The target is a DNA-binding transcriptional regulator of the MarR family from Actinomycetes, possibly represented here by a single domain. Its site is mostly helical, with leucines and other nonpolar groups lying among many arginines. An arginine can engage a partner in several ways: its charged tip forms salt bridges and hydrogen bonds, and its long stem offers a surface for packing.

Target sequence: MTSPAPDLATNLRVATLRLSRRLRRELVSSCTESQYAVLAALVHVGPLSPGELAERERVQAPSMTRTVAALEDVGLVARTKHPTDGRGVVVTITDAGREVVAETKRRRNAWLNQALAGLSEDERDTVARAAEILRRMTEG

Starting design, a minibinder of 63 residues: MEVFENIDEAFDFLDRAFDAGELDSTVVWQEDDGTIYGEKLTDDPEKFLKALIYILRWLFNNS

In silico complex, binder last:
């Protein structure tokens, strides 16, 4: 049983889970989070092979193959010939796929900015410092 | 302990924990080989840290 006054670690973990749950509501309804992660990676990095996607997203190869296939079936990505490996393929994002990422980011940012607008100047400064610290924790 | 193939399954597990009022004792984390695990009623500090890092990475990479 947790303590009557939750410690920092518990409060932080629960807060991040609740934030993630709220942001997941803003994903366009045609897309799973696994699918969105692939689209976002392709927007950020450009074309990647399925192997590079699996490595980047820390997903096992069979799972990535299924995710890419599902995305291709609905027209959000395409497989094209690898520019230097005649037997290889790269996954590229389509215009429809780019729109999924852009709309999801727009929705998530709109909600976040609205939530931040309710904070005092001191609270906003605290959140900014916390975000920097938390980002460093994930860089390992 | 449960094992998941992808983050969608992990989020479903977390949603069930939320609905059951068990979120503060439930963890989902990922190991180096990409396998995702979920556990209820854990008191292992290392798992809590791994779980925090896993969700934070999602937040920074997908928001």
């Amino acid at each position: 049983m947790t303590s009557p006054a939750p410690d920092l670690a518990t409060n932080l973990r629960v807060a991040t889970l609740r934030l993630s749950r709220r942001l997941r509501r803003e994903l366009v309804s045609s897309c799973t989070e696994s699918q969105y992660a692939v689209l976002a990676a392709l927007v950020h990095v450009g074309p990647l092979s399925p192997g590079e996607l699996a490595e980047r997203e820390r997903v096992q190869a069979p799972s990535m193959t299924r995710t890419v296939a599902a995305l291709e079936d609905v027209g959000l990505v395409a497989r094209t010939k690898h520019p230097t490996d005649g037997r290889g393929v790269v996954v590229t994002i389509t215009d429809a796929g780019r729109e999924v990422v852009a709309e999801t980011k727009r929705r998530r940012n709109a909600w976040l900015n609205q939530a931040l607008a309710g904070l005092s100047e001191d609270e906003r400064d605290t959140v900014a410092r916390a975000a920097e610290i938390l980002r460093r924790m994930t860089e390992g | 302990m449960e094992v998941f193939e992808n983050i969608d399954e992990a989020f479903d597990f977390l949603d069930r924990a939320f609905d059951a009022g068990e979120l503060d004792s439930t963890v989902v984390w990922q190991e180096d080989d990409g396998t995702i695990y979920g556990e209820k009623l854990t008191d292992d500090p290392e798992k809590f840290l791994k779980a925090l890092i896993y969700i934070l990475r999602w937040l920074f990479n997908n928001s």

All structures and changes in binding described here are computed predictions, not laboratory measurements. Each round makes one or more substitutions in the incumbent, the best design so far, and compares the variant with it.

In round 1, F11→D is expected to weaken the complex greatly. In the incumbent, F11 projects from the binder's first helix onto target R24 and E33. With aspartate there, the binder cannot be placed reliably. A plausible reading is that the substitution removes a broad packing surface while bringing a negative charge near the target's glutamate.

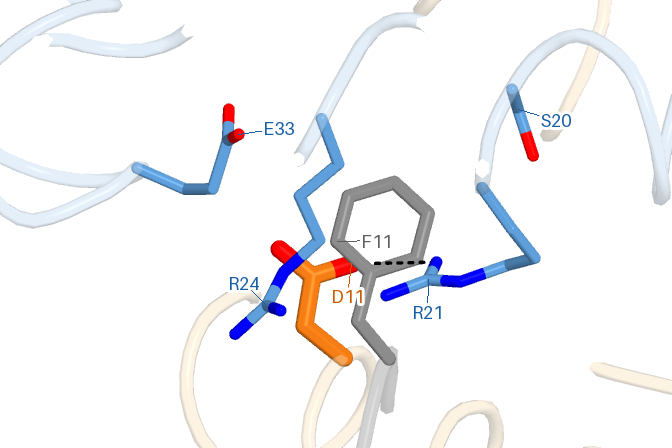
F11→D with target S20, R21, R24 and E33; in the close-ups, the old side chain is gray, the new one orange and the target's residues blue. In every panel, a dashed line is a polar contact in that particular model; the text counts only contacts that most of the models share.

For binding to the target, D24→E in round 2 is predicted to be beneficial. This binder loop residue keeps its backbone hydrogen bond to target R13 and exchanges a hydrogen bond to target T2 for packing against T10. The extra methylene may help it reach the target's helix. The variant becomes the incumbent.

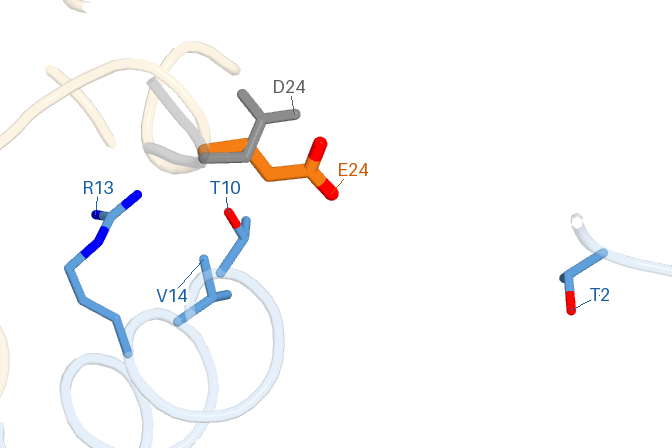
D24→E with target T2, T10, R13 and V14.

Carrying I7→K + T26→Q + R57→S in round 3, the modelled complex appears far less stable than the incumbent's. Beforehand, binder I7 in the first helix rests on target E33, and the backbone of T26 in the second strand hydrogen-bonds to target R13. Binder R57, in the second helix, lies against target R58 despite their like charges. The variant has no dependable binding geometry, and the loss cannot be assigned to any one substitution.

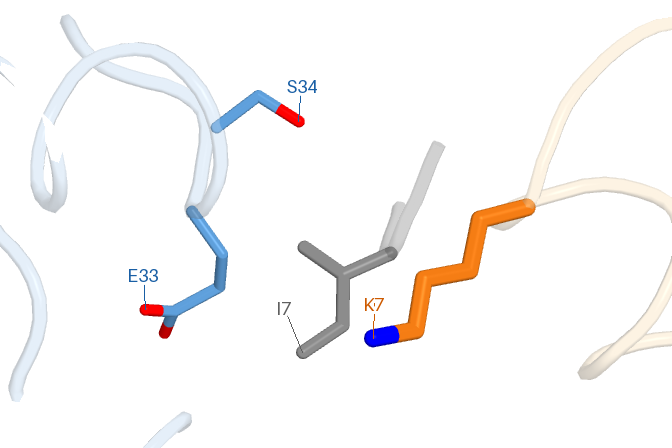
I7→K, with the variant laid onto the earlier design's pose, beside target E33 and S34.

Round 4 tries F48→M, and the computed verdict is stabilizing. Binder F48, in the second helix, packs against target R13, whereas methionine only grazes it. No new contact explains the gain, though removing a rigid ring may ease crowding around an arginine that also bonds to the binder's backbone. M48 joins E24 in the incumbent.

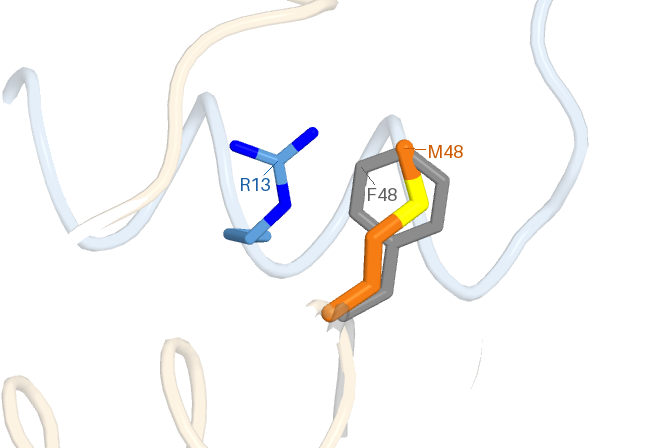
F48→M with target R13.

In round 5, D32→E is expected to leave the complex essentially unchanged. Neither acid makes a lasting contact with the target from this binder loop, so the added length apparently has nothing to act on. The incumbent stands.

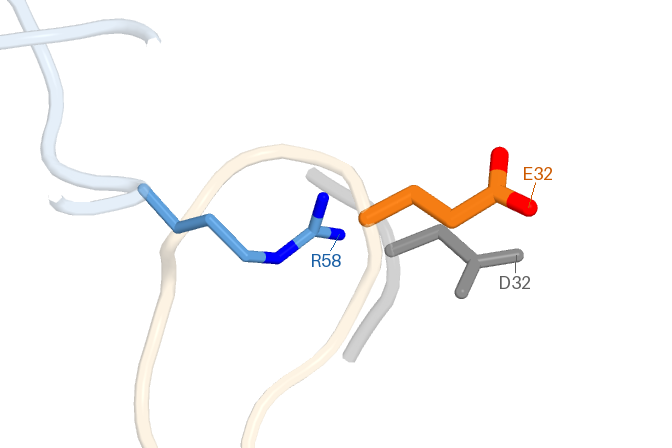
D32→E with target R58.

For binding, D8→T + D19→Y + L56→Y in round 6 is predicted to be very harmful. Binder D8, in the first helix, hydrogen-bonds to target T32 and S34 and to the backbone of E33 and S34; threonine keeps hydrogen bonds only with S34. Further along that helix, tyrosine replaces the salt bridge from D19 to target R21 with a hydrogen bond. In the second helix, Y56 meets target T16, L134 and T138, as leucine does.

Elsewhere, binder N6 and I7 gain contact with target S34, while binder F18 and F60 lose target R18 and T138, respectively. Weaker polar anchoring and added bulk are both credible causes, and this round cannot separate them.

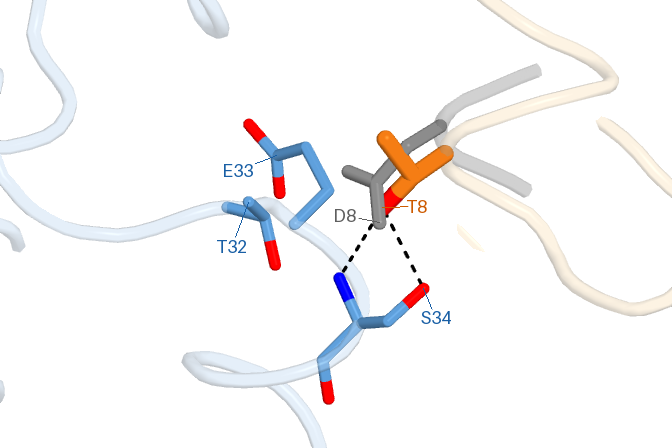
D8→T with target T32, E33 and S34.

With the binder loop substitutions L23→I + S25→Q + D33→Q in round 7, the modelled complex appears about as stable as the incumbent's. Isoleucine retains the backbone bond to target R13 and the packing on L17, and adds V14. Binder position 25 still only brushes target R13, and position 33 keeps its backbone bond to target Q60. Binder F18 and I55 also pick up target L17 and S20, respectively. Bonds made through the backbone can survive a change of side chain, which may explain the tolerance. None of these substitutions is kept.

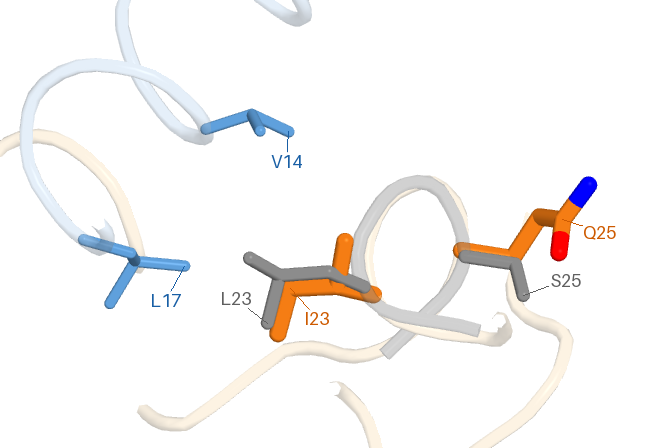
L23→I + S25→Q with target V14 and L17.

Round 8 tries D15→Y + E24→F + W58→I, and the computed verdict is strongly destabilizing. In the incumbent, D15 in the first helix forms salt bridges with target R21 and R24, and E24 touches target T10 while bonding to R13. Binder W58, in the second helix, spreads across target S20, L23, R24, E33 and R108. No trustworthy arrangement emerges for the variant. Tyrosine lacks the aspartate's charge and isoleucine the tryptophan's breadth, so either could be costly, but no substitution is isolated here.

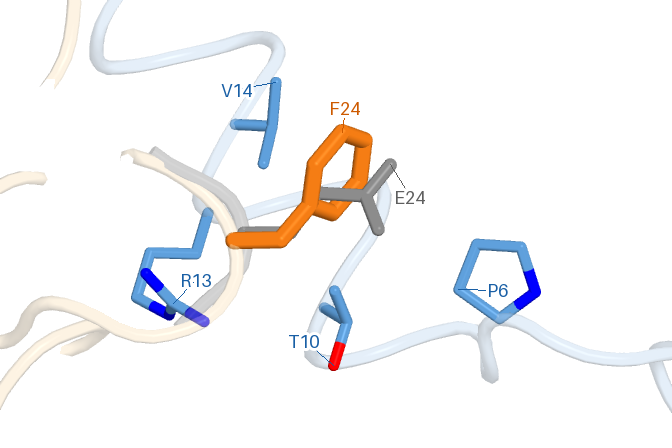
E24→F with target P6, T10, R13 and V14.

In round 9, K40→R is expected to make little difference to the complex. This position in the binder's third strand stays positive and has no persistent target contact in either form. Lysine is retained.

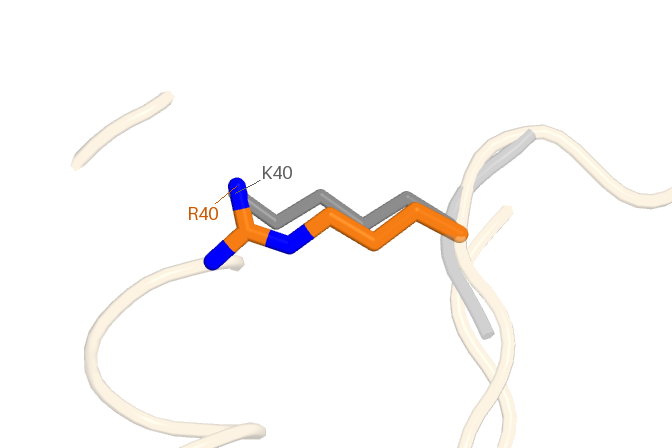
K40→R, with no target residue close enough to be drawn.

For binding, F11→Y in round 10 is predicted to be severely harmful. The ring still lies on target R24 and E33, and tyrosine adds a hydrogen bond to target S20. However, binder W58 loses its packing on target S20 and R24, and binder D8 its packing on E33. New contacts form from binder W58 and N62 to target A37, and from binder I7 to target S34. The likely lesson is that a single hydroxyl can disturb neighbouring packing by more than its hydrogen bond repays.

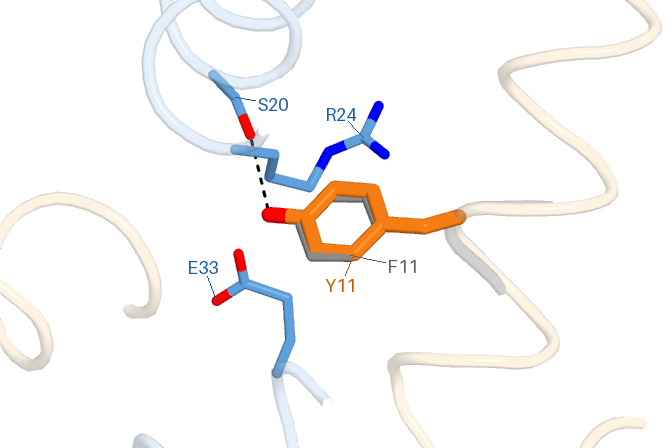
F11→Y with target S20, R24 and E33.

Carrying F11→W + V27→S + Q30→E in round 11, the modelled complex appears much less stable than the incumbent's. Tryptophan covers target S20 as well as R24 and E33. In the binder's second strand, serine nearly gives up the contact V27 makes with target R13, and glutamate trades the hydrogen bonds of Q30 to target R58 for a salt bridge. The binder shifts, its D8 no longer packs against target E33, and its L23 loses the backbone bond to target R13. Crowding at position 11 would agree with the tyrosine result, although the other substitutions may contribute.

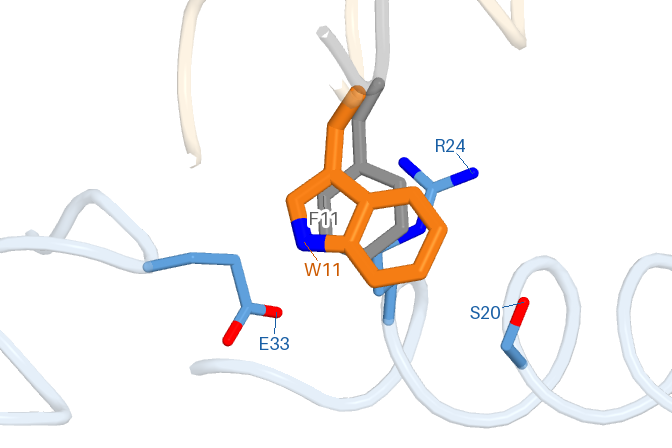
F11→W with target S20, R24 and E33.

Round 12 tries D12→K + L49→R + S63→I, and the computed verdict is stabilizing. Binder positions 12 and 49, in the first and second helices, make no sustained target contact before or after. At the binder's C-terminus, isoleucine reaches target L112, where serine has no regular partner. Binder I55 gains target S20, binder F60 loses target T138, and binder N62 now bonds to target R108 through its side chain instead of its backbone. The new hydrophobic contact is an attractive explanation, but it is not tested alone. All three substitutions enter the incumbent.

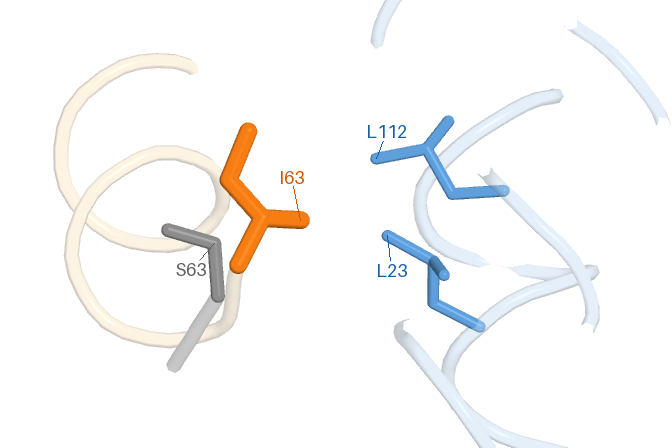
S63→I with target L23 and L112.

In round 13, M48→E is expected to leave the complex about as strong as before. The methionine's faint contact with target R13 gives way to a glutamate near the like-charged target D7, without evident penalty. This suggests that the earlier gain here owes more to losing phenylalanine than to any property of methionine. M48 stays.

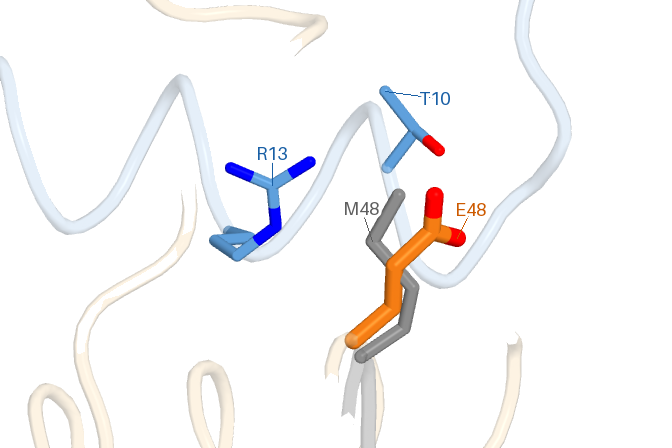
M48→E with target T10 and R13.

For binding, the reversion E24→D in round 14 is predicted to be inconsequential. The shorter side chain loses its packing on target T10 and V14, while the backbone bond to R13 persists. The advantage of glutamate in round 2 may therefore depend on the rest of the binder; the contacts do not explain the difference. The incumbent keeps E24.

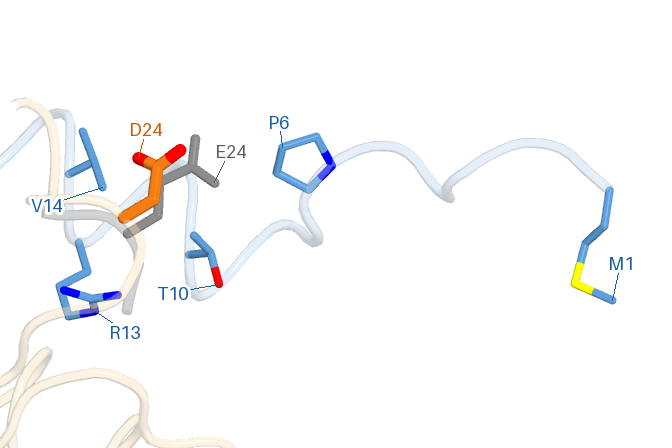
E24→D with target M1, P6, T10, R13 and V14.

Carrying D19→E in round 15, the modelled complex appears roughly as stable as the incumbent's. Aspartate forms a salt bridge with target R21, which glutamate scarcely contacts. That bridge seems dispensable, perhaps because binder D15 also pairs with the same arginine. The substitution is not carried forward.

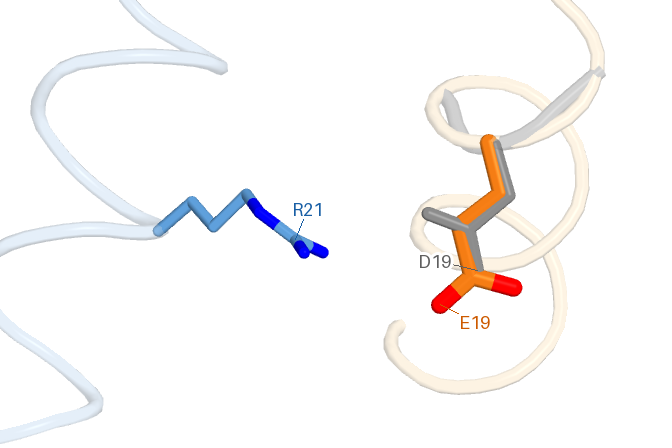
D19→E with target R21.

Round 16 tries E5→D, and the computed verdict is neutral. This binder loop residue keeps its salt bridge to target R66, and its packing against target S63 becomes a backbone hydrogen bond. Either acid seems adequate, and E5 remains.

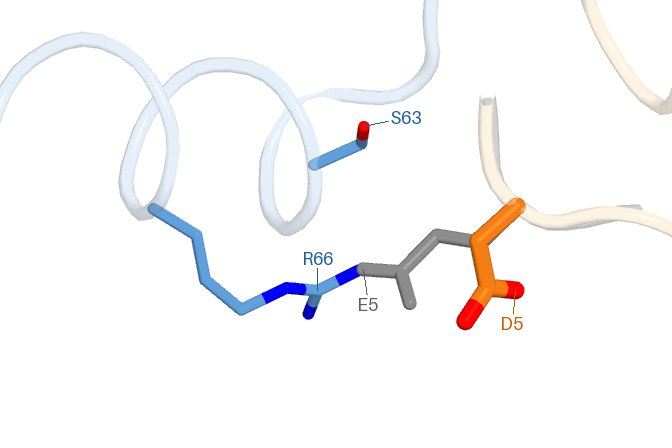
E5→D with target S63 and R66.

The best design overall is the incumbent from round 12, which carries D12→K + D24→E + F48→M + L49→R + S63→I. It is predicted to bind far better than the starting design, and its interface is modelled with confidence.

Final sequence: MEVFENIDEAFKFLDRAFDAGELESTVVWQEDDGTIYGEKLTDDPEKMRKALIYILRWLFNNI

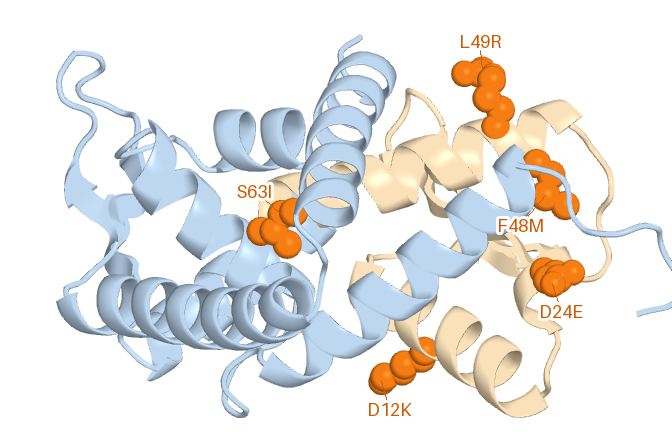
The whole final complex, with the target pale blue, the binder pale orange and the side chains that differ from the start as orange spheres.

Against this target, the predictions favor a hydrophobic helical face bordered by polar anchors. Binder L52, I53, I55, L56, L59 and F60 cover the target's helical surfaces from L12 to S20 and from L134 to T138. Binder F11 and W58 share target R24 and E33, while binder L14 and F18 lie along target L17, R18 and R21. Around them, the favored design has acids at positions 5, 8 and 15, facing target R66, the E33–S34 backbone and the R21/R24 pair, respectively. Binder Q30 hydrogen-bonds to target R58, and the backbone at binder positions 23, 24 and 26 holds target R13. Many of these roles rest on modelled contacts or combined substitutions alone.

The clearest predicted preference is for phenylalanine at binder position 11, where neither aspartate nor tyrosine is tolerated. Position 48 fares better with a flexible, nonaromatic side chain, position 24 accepts either acid in the final design, and a nonpolar residue at 63 may help by reaching target L112. The predictions argue against stripping charge and packing from several anchors at once, and against adding a polar contact at the expense of the fit around binder F11 and W58.